# Side-chain requirements for a minibinder against the hydrogenase 3 maturation endopeptidase HyCI

The chosen site on HyCI from Planctomycetota posed a problem of mixed chemistry. Its largely helical surface placed hydrophobic side chains beside acidic and basic ones, so a binder had to cover the former without stranding the latter away from water.

Target sequence: MGADLQLLESLARWRGSNAVILGIGSTLKGDDAAGLLVCEYLSGKVPARVIDAGTVPENYIGPIRDASPEVLFIVDAVDFGGYPGQIRVFAPEQIHRLAFSTHALSLHLSLDLIRRERKLEAYVIGIQAARTKLGDGVSSPVRKAVETLVDTLTGLLQPNQRQ

Starting binder, a three-helix protein of 70 residues: DELSEEEEEEAVQAIVRVVRRILSGFPKITLEDVDELFEKLMERFPSRRSRRLLRRAQRRIRRWLRRLRR

Modelled complex:
């Protein structure tokens, strides 16, 4: 059993929805790669559009708008004071409490601008980073969190075949 | 503890670069819209340092838009 059932239940209303997955981070800085790994492993497993934005999510506003999603899931390594690999869902408004950064600024500004044009619900799925120094590999707890989140989103976002 | 003048300038430039790239996708944005967007950003990042950086960036973004739009 690879899926996080509590996480799946918390997102259950989005089961089978028209979603975009946006991964943010850097492969050069250990656990900061988490969002990108989720995109890599999730690609091809769900009908949702999966976007690896690297460190420049602002470059992908067009693709997000073109997909016209009901929901946007932003996957990012975060320091919210949790245990390494802990997964927590935030509203975009809650990000400002975590840290001021160009990632957070990019996300808020992009969402504000898209929402001026259309209804869009957005969530940040944060994975608690353990190590982010240049040259570090991805830590074991974060690798396990990536696998768990991929399994959870795969279960959540399969085409709803009625039932 | 505090950013040097050089470090602060680098932070402002990074903010400006990001905002210009994003706003380029929204050609009808007005100066009033920019002010509203920056006001929301400062509500979300309310520390004295963040607000100072955002206000400096806002002034540069407004200048940039005025030159583009005449």
């Amino acid at each position: 059993m690879g899926a996080d059932l509590q996480l799946l239940e918390s997102l259950a209303r989005w089961r089978g929805s028209n979603a975009v997955i946006l991964g943010i981070g850097s492969t050069l800085k250990g656990d900061d790669a988490a969002g990108l790994l989720v995109c890599e492993y999730l690609s091809g497993k769900v009908p949702a559009r999966v976007i690896d934005a690297g460190t420049v999510p602002e470059n992908y506003i067009g693709p997000i708008r073109d997909a016209s999603p009901e929901v946007l899931f932003i996957v990012d390594a975060v320091d919210f004071g949790g245990y390494p690999g802990q997964i927590r869902v935030f509203a975009p408004e809650q990000i400002h409490r975590l840290a001021f950064s160009t990632h957070a600024l990019s996300l808020h500004l992009s969402l504000d601008l898209i929402r001026r044009e259309r209804k869009l619900e957005a969530y940040v799925i944060g994975i608690q980073a353990a190590r982010t120094k240049l040259g570090d590999g991805v830590s074991s707890p974060v690798r396990k969190a990536v696998e768990t989140l991929v399994d959870t989103l795969t279960g959540l976002l399969q085409p709803n075949q009625r039932q | 503890d505090e950013l040097s003048e050089e470090e602060e300038e680098e932070a402002v430039q990074a903010i400006v670069r990001v905002v210009r790239r994003i706003l380029s996708g929204f050609p009808k944005i007005t100066l009033e819209d920019v002010d509203e967007l920056f006001e929301k950003l400062m509500e979300r990042f309310p520390s004295r340092r963040s607000r100072r950086l955002l206000r400096r960036a806002q002034r540069r973004i407004r200048r940039w838009l005025r030159r583009l739009r005449r």

All structures were computed, and the verdicts rested on predictions rather than measured affinities. Each mutant was built on, and compared with, the best design so far, called the incumbent. Residues belong to the binder unless identified as the target's.

## 1. Positions 22, 23, 40 and 50

Leucine in place of Ile22, isoleucine in place of Leu23, histidine in place of Lys40 and leucine in place of Ser50 amounted to a large predicted downgrade. No reliable complex emerged. On helix 1, Ile22 had rested against target Ile61 and Leu109, and Leu23 against target Leu113. Side-chain branching may have mattered there, although no mutation was isolated.

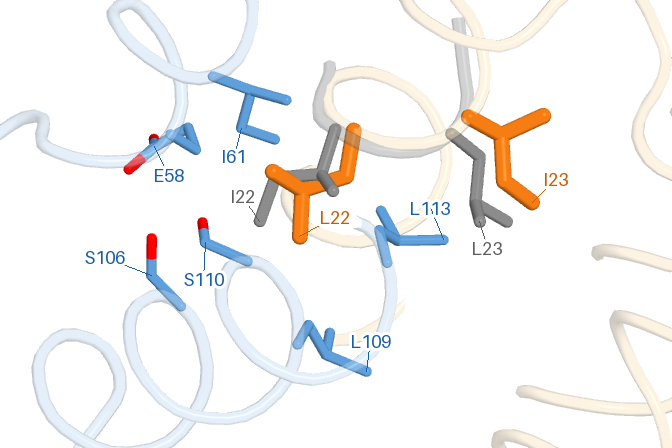
Leucine in place of Ile22 and isoleucine in place of Leu23 near target Ile61, Leu109 and Leu113, with old side chains gray, new ones orange and target residues blue. Throughout, dashed lines are the polar contacts of just the one model drawn; the text counts only contacts that most of the models share.

## 2. Positions 14, 40 and 45

The mutant with serine in place of Ala14, arginine in place of Lys40 and alanine in place of Phe45 was predicted to bind less well. Arg40 formed a salt bridge with target Asp112 but approached the like-charged target Arg116. Removing the ring from loop position 45 cost its packing against target Phe100, Ala104 and His108, plausibly the greater loss.

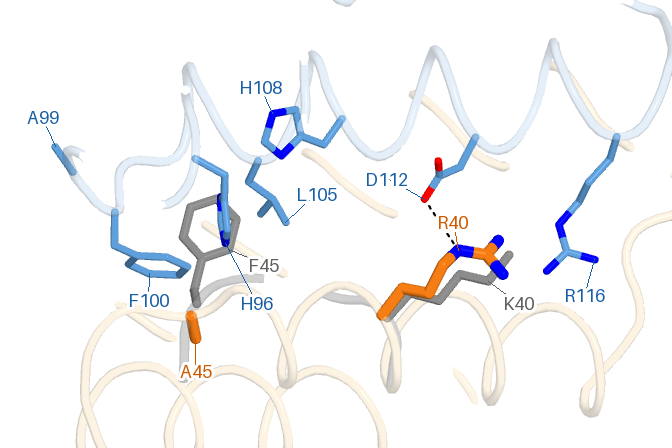
Alanine in place of Phe45 and arginine in place of Lys40, with target Phe100, His108, Asp112 and Arg116.

## 3. Positions 23, 29, 33 and 37

For valine in place of Leu23, lysine in place of Ile29, glutamate in place of Asp33 and methionine in place of Leu37, predicted binding was far lower. The binder could not be placed with confidence. Leu23 and Leu37 had both covered target Leu113, and Asp33 had paired with target Arg116, so one region was perhaps disturbed from several sides.

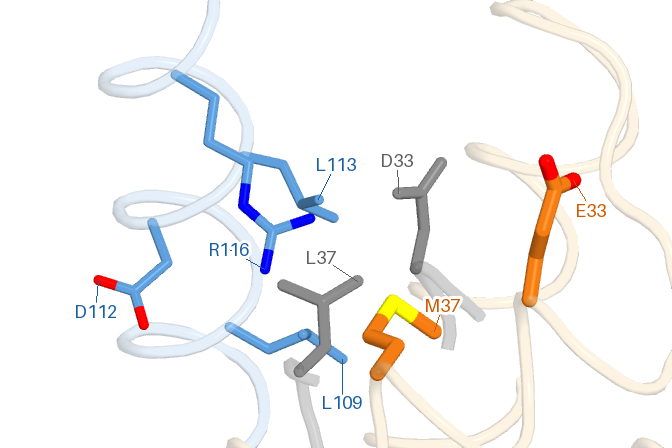
Methionine in place of Leu37 and glutamate in place of Asp33, with target Leu109, Leu113 and Arg116.

## 4. Positions 14, 44 and 50

With glutamate in place of Ala14, tyrosine in place of Arg44 and threonine in place of Ser50, predicted affinity rose. At the end of helix 2, Tyr44 kept the packing against target His108 and exchanged a salt bridge to target Asp112 for a hydrogen bond. Glu14 reached target Thr102, while Thr50 stayed against target Phe100. The gain may have reflected fuller surface coverage, and all three mutations were carried forward.

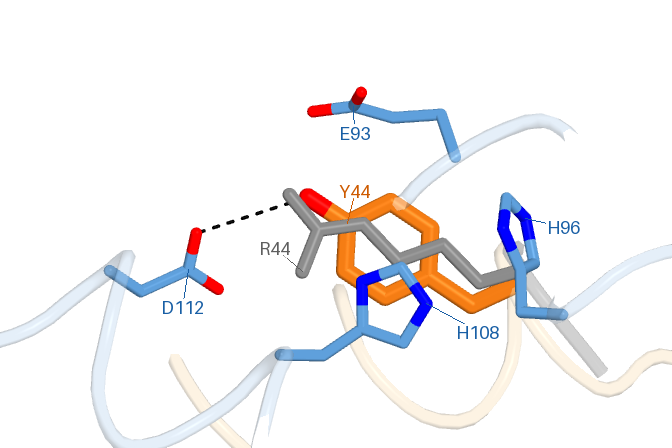
Tyrosine in place of Arg44, with target His96, His108 and Asp112.

## 5. Positions 21, 25, 37 and 47

On this prediction, alanine in place of Arg21, alanine in place of Gly25, serine in place of Leu37 and glutamate in place of Ser47 made binding stronger. Ala21 lost a hydrogen bond to target Asn59, Ala25 added packing against target Arg65, and Ser37 traded contact with target Leu109 for a hydrogen bond to target Asp112. Position 47 remained without a partner. The binder shifted, perhaps because smaller side chains let it settle differently, and this mutant became the incumbent.

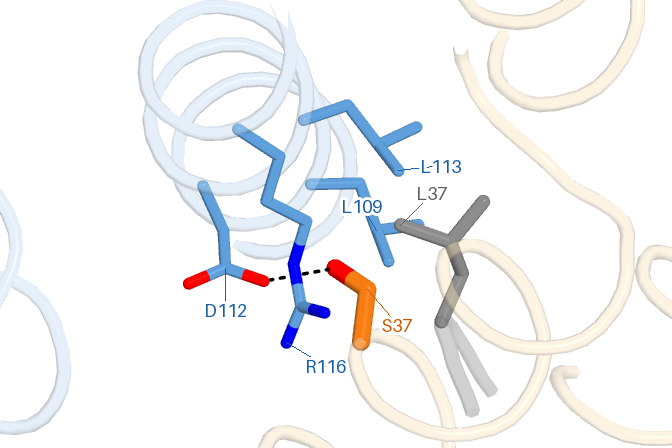
Serine in place of Leu37, with target Leu109, Asp112 and Leu113.

## 6. Positions 19, 22, 25 and 41

Lysine in place of both Val19 and Ile22, phenylalanine in place of Ala25 and isoleucine in place of Leu41 constituted a severe downgrade in modelled binding. No dependable arrangement was found. Val19 had lain against target Leu109 and Leu113, and Ile22 against target Ile61 and Ile114, surfaces probably ill suited to two new positive charges.

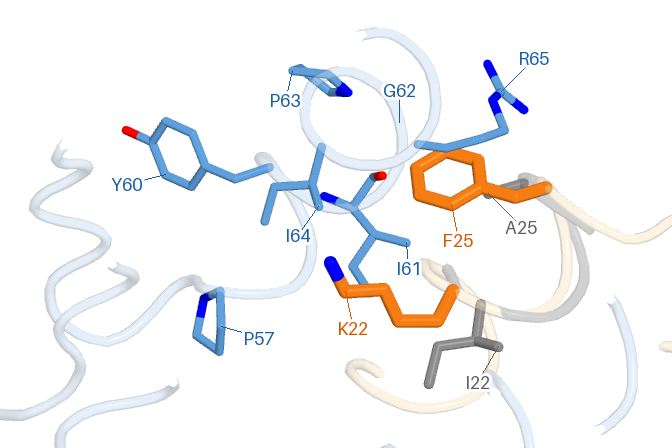
Lysine in place of Ile22 and phenylalanine in place of Ala25, overlaid on the earlier pose near target Ile61 and Arg65.

## 7. Positions 22, 26, 37 and 44

The mutant with threonine in place of Ile22, glutamine in place of Phe26, leucine in place of Ser37 and phenylalanine in place of Tyr44 was expected to bind far less well. Its placement was again uncertain. The mutations removed the hydroxyl bonded to target Asp112 and the ring lying on target Arg65, and made position 22 more polar. Any of these could have contributed.

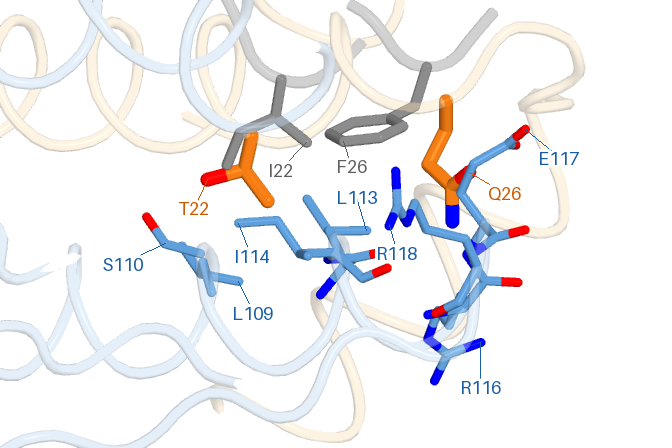
Threonine in place of Ile22 and glutamine in place of Phe26, overlaid on the earlier pose near target Leu113, Ile114 and Glu117.

## 8. Positions 22 and 36

For glutamate in place of Ile22 and lysine in place of Glu36, computed binding was lower. Glu22 gained a salt bridge to target Arg65 but remained against target Ile61 and Ile114, where a carboxylate was probably poorly solvated. On helix 2, the charge reversal at position 36 abolished a salt bridge to target Arg116.

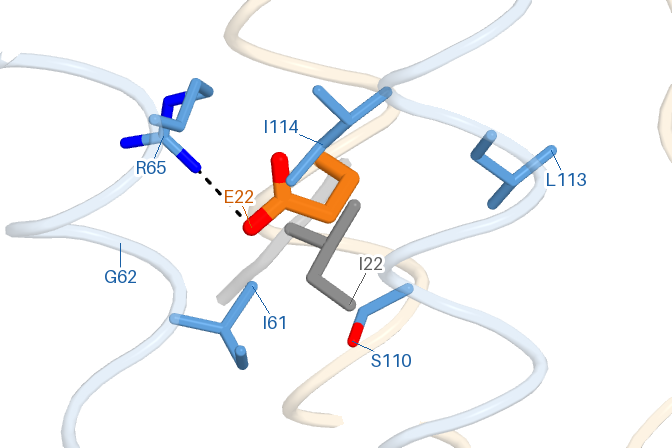
Glutamate in place of Ile22, with target Ile61, Arg65 and Ile114.

## 9. Positions 15, 38 and 41

With valine in place of Ile15, asparagine in place of Phe38 and lysine in place of Leu41, predicted affinity fell sharply. Val15 and Asn38 only grazed target Leu105 and Leu109, which their respective predecessors had covered. Lys41 kept its packing and added bonds to target His108 and Asp112, but these apparently did not compensate for the thinner hydrophobic contact.

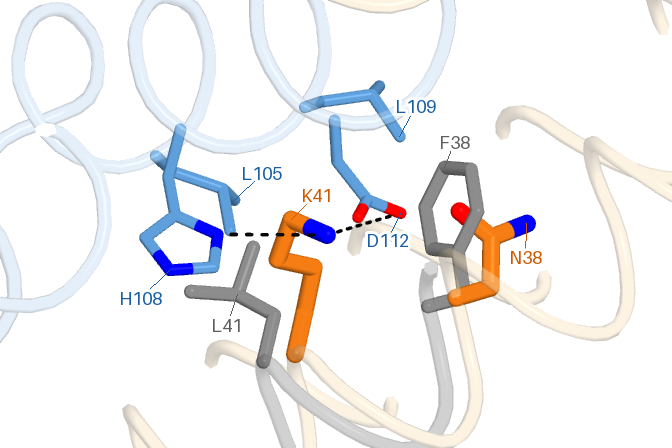
Lysine in place of Leu41 and asparagine in place of Phe38, with target Leu105, His108, Leu109 and Asp112.

## 10. Positions 14, 15, 17 and 26

According to the prediction, tyrosine in place of both Glu14 and Phe26, serine in place of Ile15 and asparagine in place of Arg17 made binding much weaker. Both tyrosines extended their packing. However, Ser15 no longer reached target Leu105 and Asn17 could not sustain the salt bridge to target Glu58, so helix 1 seemed to have lost two anchors.

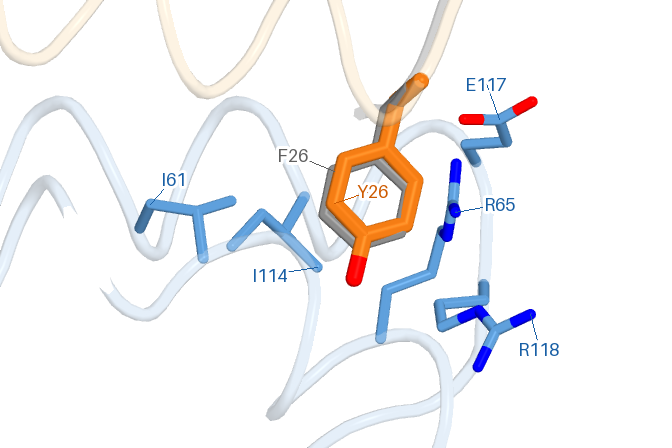
Tyrosine in place of Phe26, with target Arg65, Ile114, Glu117 and Arg118.

## 11. Positions 39 and 70

Alanine in place of Glu39 and glutamine in place of Arg70 represented a predicted upgrade. Neither position, on helix 2 or at the C-terminus, touched the target consistently before or after. Ala21 gained packing against target Ile61, but the contacts offered no clear explanation. Both mutations entered the incumbent.

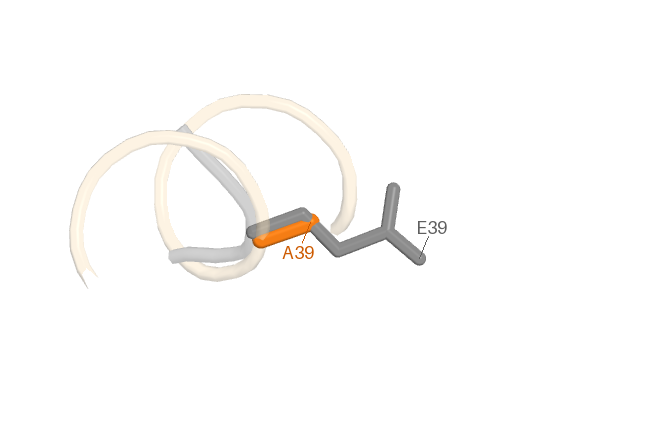
Alanine in place of Glu39, with no target residue close enough to be drawn.

## 12. Positions 38, 41 and 45

The mutant with serine in place of Phe38, isoleucine in place of Leu41 and leucine in place of Phe45 was predicted to be a poorer binder. Ser38 scarcely reached target Leu109, Ile41 lost target Leu105, and Leu45 left both target Phe100 and Leu105. Hydrophobicity alone seemed insufficient without the right reach and shape.

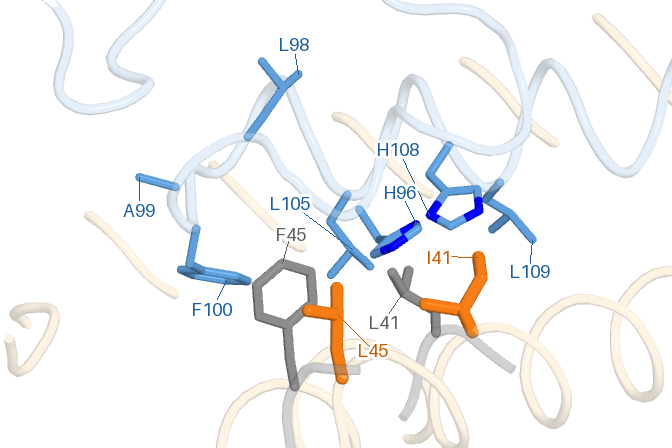
Isoleucine in place of Leu41 and leucine in place of Phe45, with target Phe100, Leu105 and Leu109.

## 13. Positions 14, 44 and 50

For alanine in place of Glu14, arginine in place of Tyr44 and serine in place of Thr50, modelled binding was lower. Restoring these starting residues removed a hydrogen bond to target His103 at position 14, packing against target His96 at 44, and packing against target Phe100 and Leu105 at 50. This supported the fourth mutant's mutations as a group, without separating them.

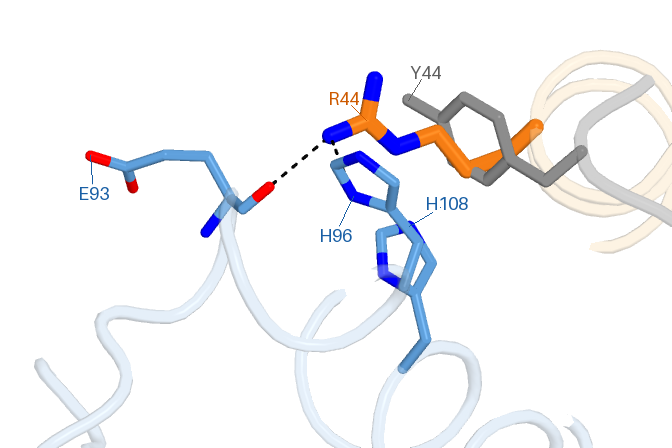
Arginine in place of Tyr44, with target Glu93, His96 and His108.

## 14. Positions 11, 38 and 50

With valine in place of Ala11, arginine in place of Phe38 and glutamine in place of Thr50, computed affinity dropped steeply. Val11 stayed against target Thr102, but Arg38 made only marginal contact with target Leu109, and Gln50 on helix 3 lost target Phe100. Long polar side chains appeared to be poor covers for these hydrophobic residues.

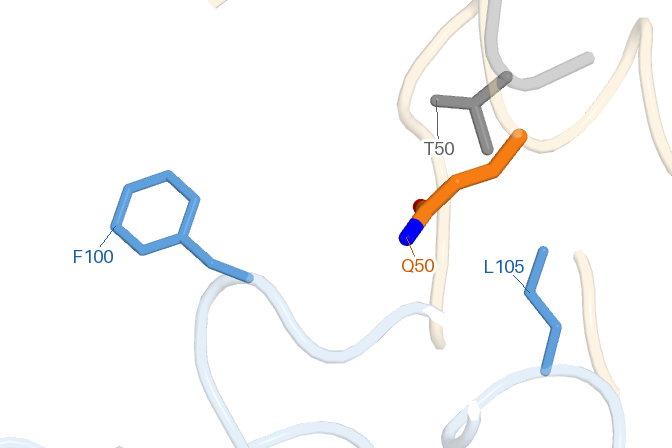
Glutamine in place of Thr50, with target Phe100 and Leu105.

## 15. Positions 3, 29 and 54

In the model, phenylalanine in place of Leu3, valine in place of Ile29 and glutamine in place of Leu54 made binding weaker. Near the N-terminus, Phe3 added contact with target Phe100. That gain was probably outweighed as the shorter Val29 withdrew from target Leu113 and the polar Gln54 left target Leu105.

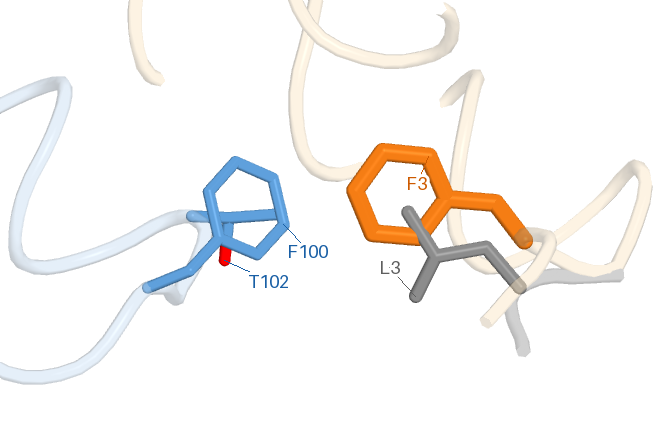
Phenylalanine in place of Leu3, with target Phe100 and Thr102.

## 16. Positions 18, 25, 33 and 38

Arginine in place of Val18, histidine in place of Ala25, tyrosine in place of Asp33 and serine in place of Phe38 amounted to a major predicted downgrade. Arg18 formed a salt bridge with target Glu58, and Tyr33 packed broadly but surrendered the bridge to target Arg116. His25 lost packing against target Arg65, and Ser38 left target Leu109. The binder moved, possibly displaced by the added bulk.

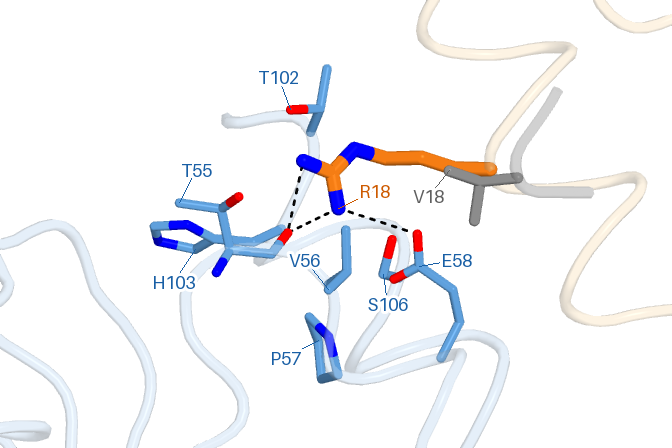
Arginine in place of Val18 near target Thr55, Glu58 and Thr102, with the old binder overlaid on the new pose.

## 17. Positions 3, 38 and 53

The mutant with alanine in place of Leu3 and tyrosine in place of both Phe38 and Leu53 was expected to be far less able to bind. Ala3 lost target Thr102, which Tyr53 now reached, while Tyr38 still lay against target Leu109. Ala21 and Ala25 lost packing against target Ile61, but these changes did not readily explain so large a decline.

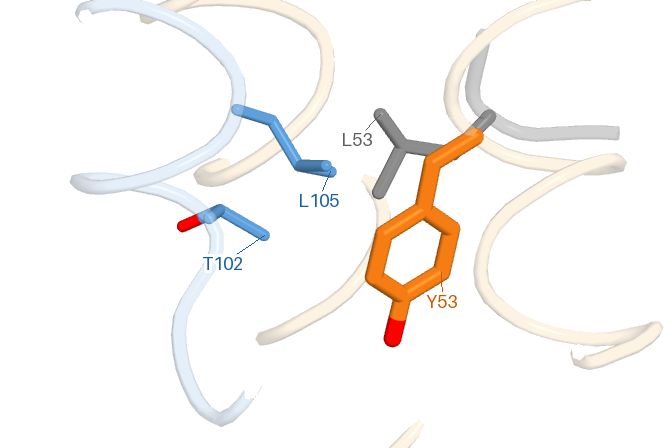
Tyrosine in place of Leu53, with target Thr102 and Leu105.

## 18. Positions 33, 36 and 41

For serine in place of Asp33, aspartate in place of Glu36 and phenylalanine in place of Leu41, predicted binding was lower. Asp36 preserved its salt bridge to target Arg116, whereas Ser33 could not. Phe41 gained target Ile95 and Asp112 but lost target Leu105, suggesting that the ring fitted less well than leucine.

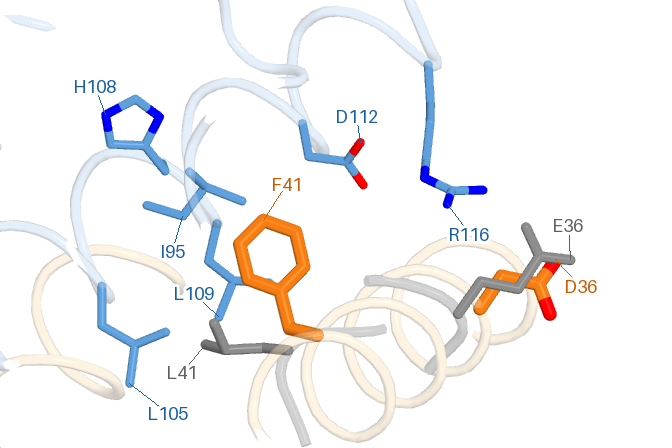
Phenylalanine in place of Leu41 and aspartate in place of Glu36, with target Ile95, Leu105, Asp112 and Arg116.

## The resulting design and the demands of the site

The eleventh mutant, which included the mutations of the fourth and fifth, was the best overall. Its interface was modelled with confidence, and it was predicted to bind far better than the starting design.

Final sequence: DELSEEEEEEAVQEIVRVVRAILSAFPKITLEDVDESFAKLMEYFPERRTRRLLRRAQRRIRRWLRRLRQ

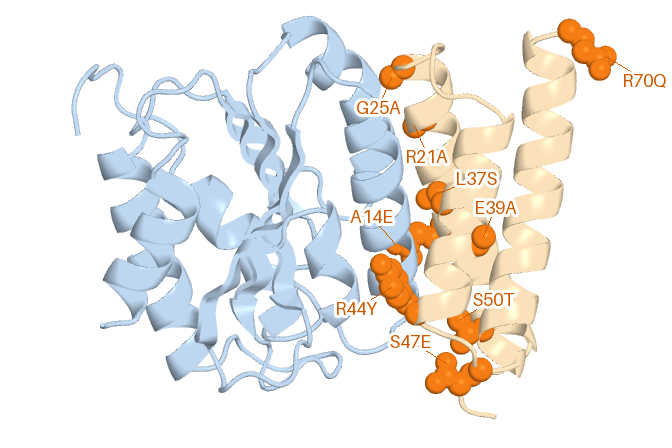
The final complex, with the target pale blue, the binder pale orange and side chains differing from the start shown as orange spheres.

Because mutations always came in groups, preferences at single positions remained inferences. The predictions favored well-fitted hydrophobic side chains at the center: Ile15, Leu41 and Leu54 against target Leu105, Val19 and Phe38 against target Leu109, Ile29 against target Leu113, and Ile22 against target Ile61 and Ile114. Phe45 and Thr50 covered target Phe100, while Phe26 and Tyr44 supplied rings against target Arg65 and His108, respectively.

Around this center, the predictions favored small residues at 21, 25 and 37, together with complementary polar groups: Glu14 for target His103, Arg17 for target Glu58, Ser37 for target Asp112, and acids at 33 and 36 for target Arg116. They disfavored shortening the central side chains, adding bulk at 18 and 25, and placing charges against the target's hydrophobic residues, even where a new salt bridge resulted.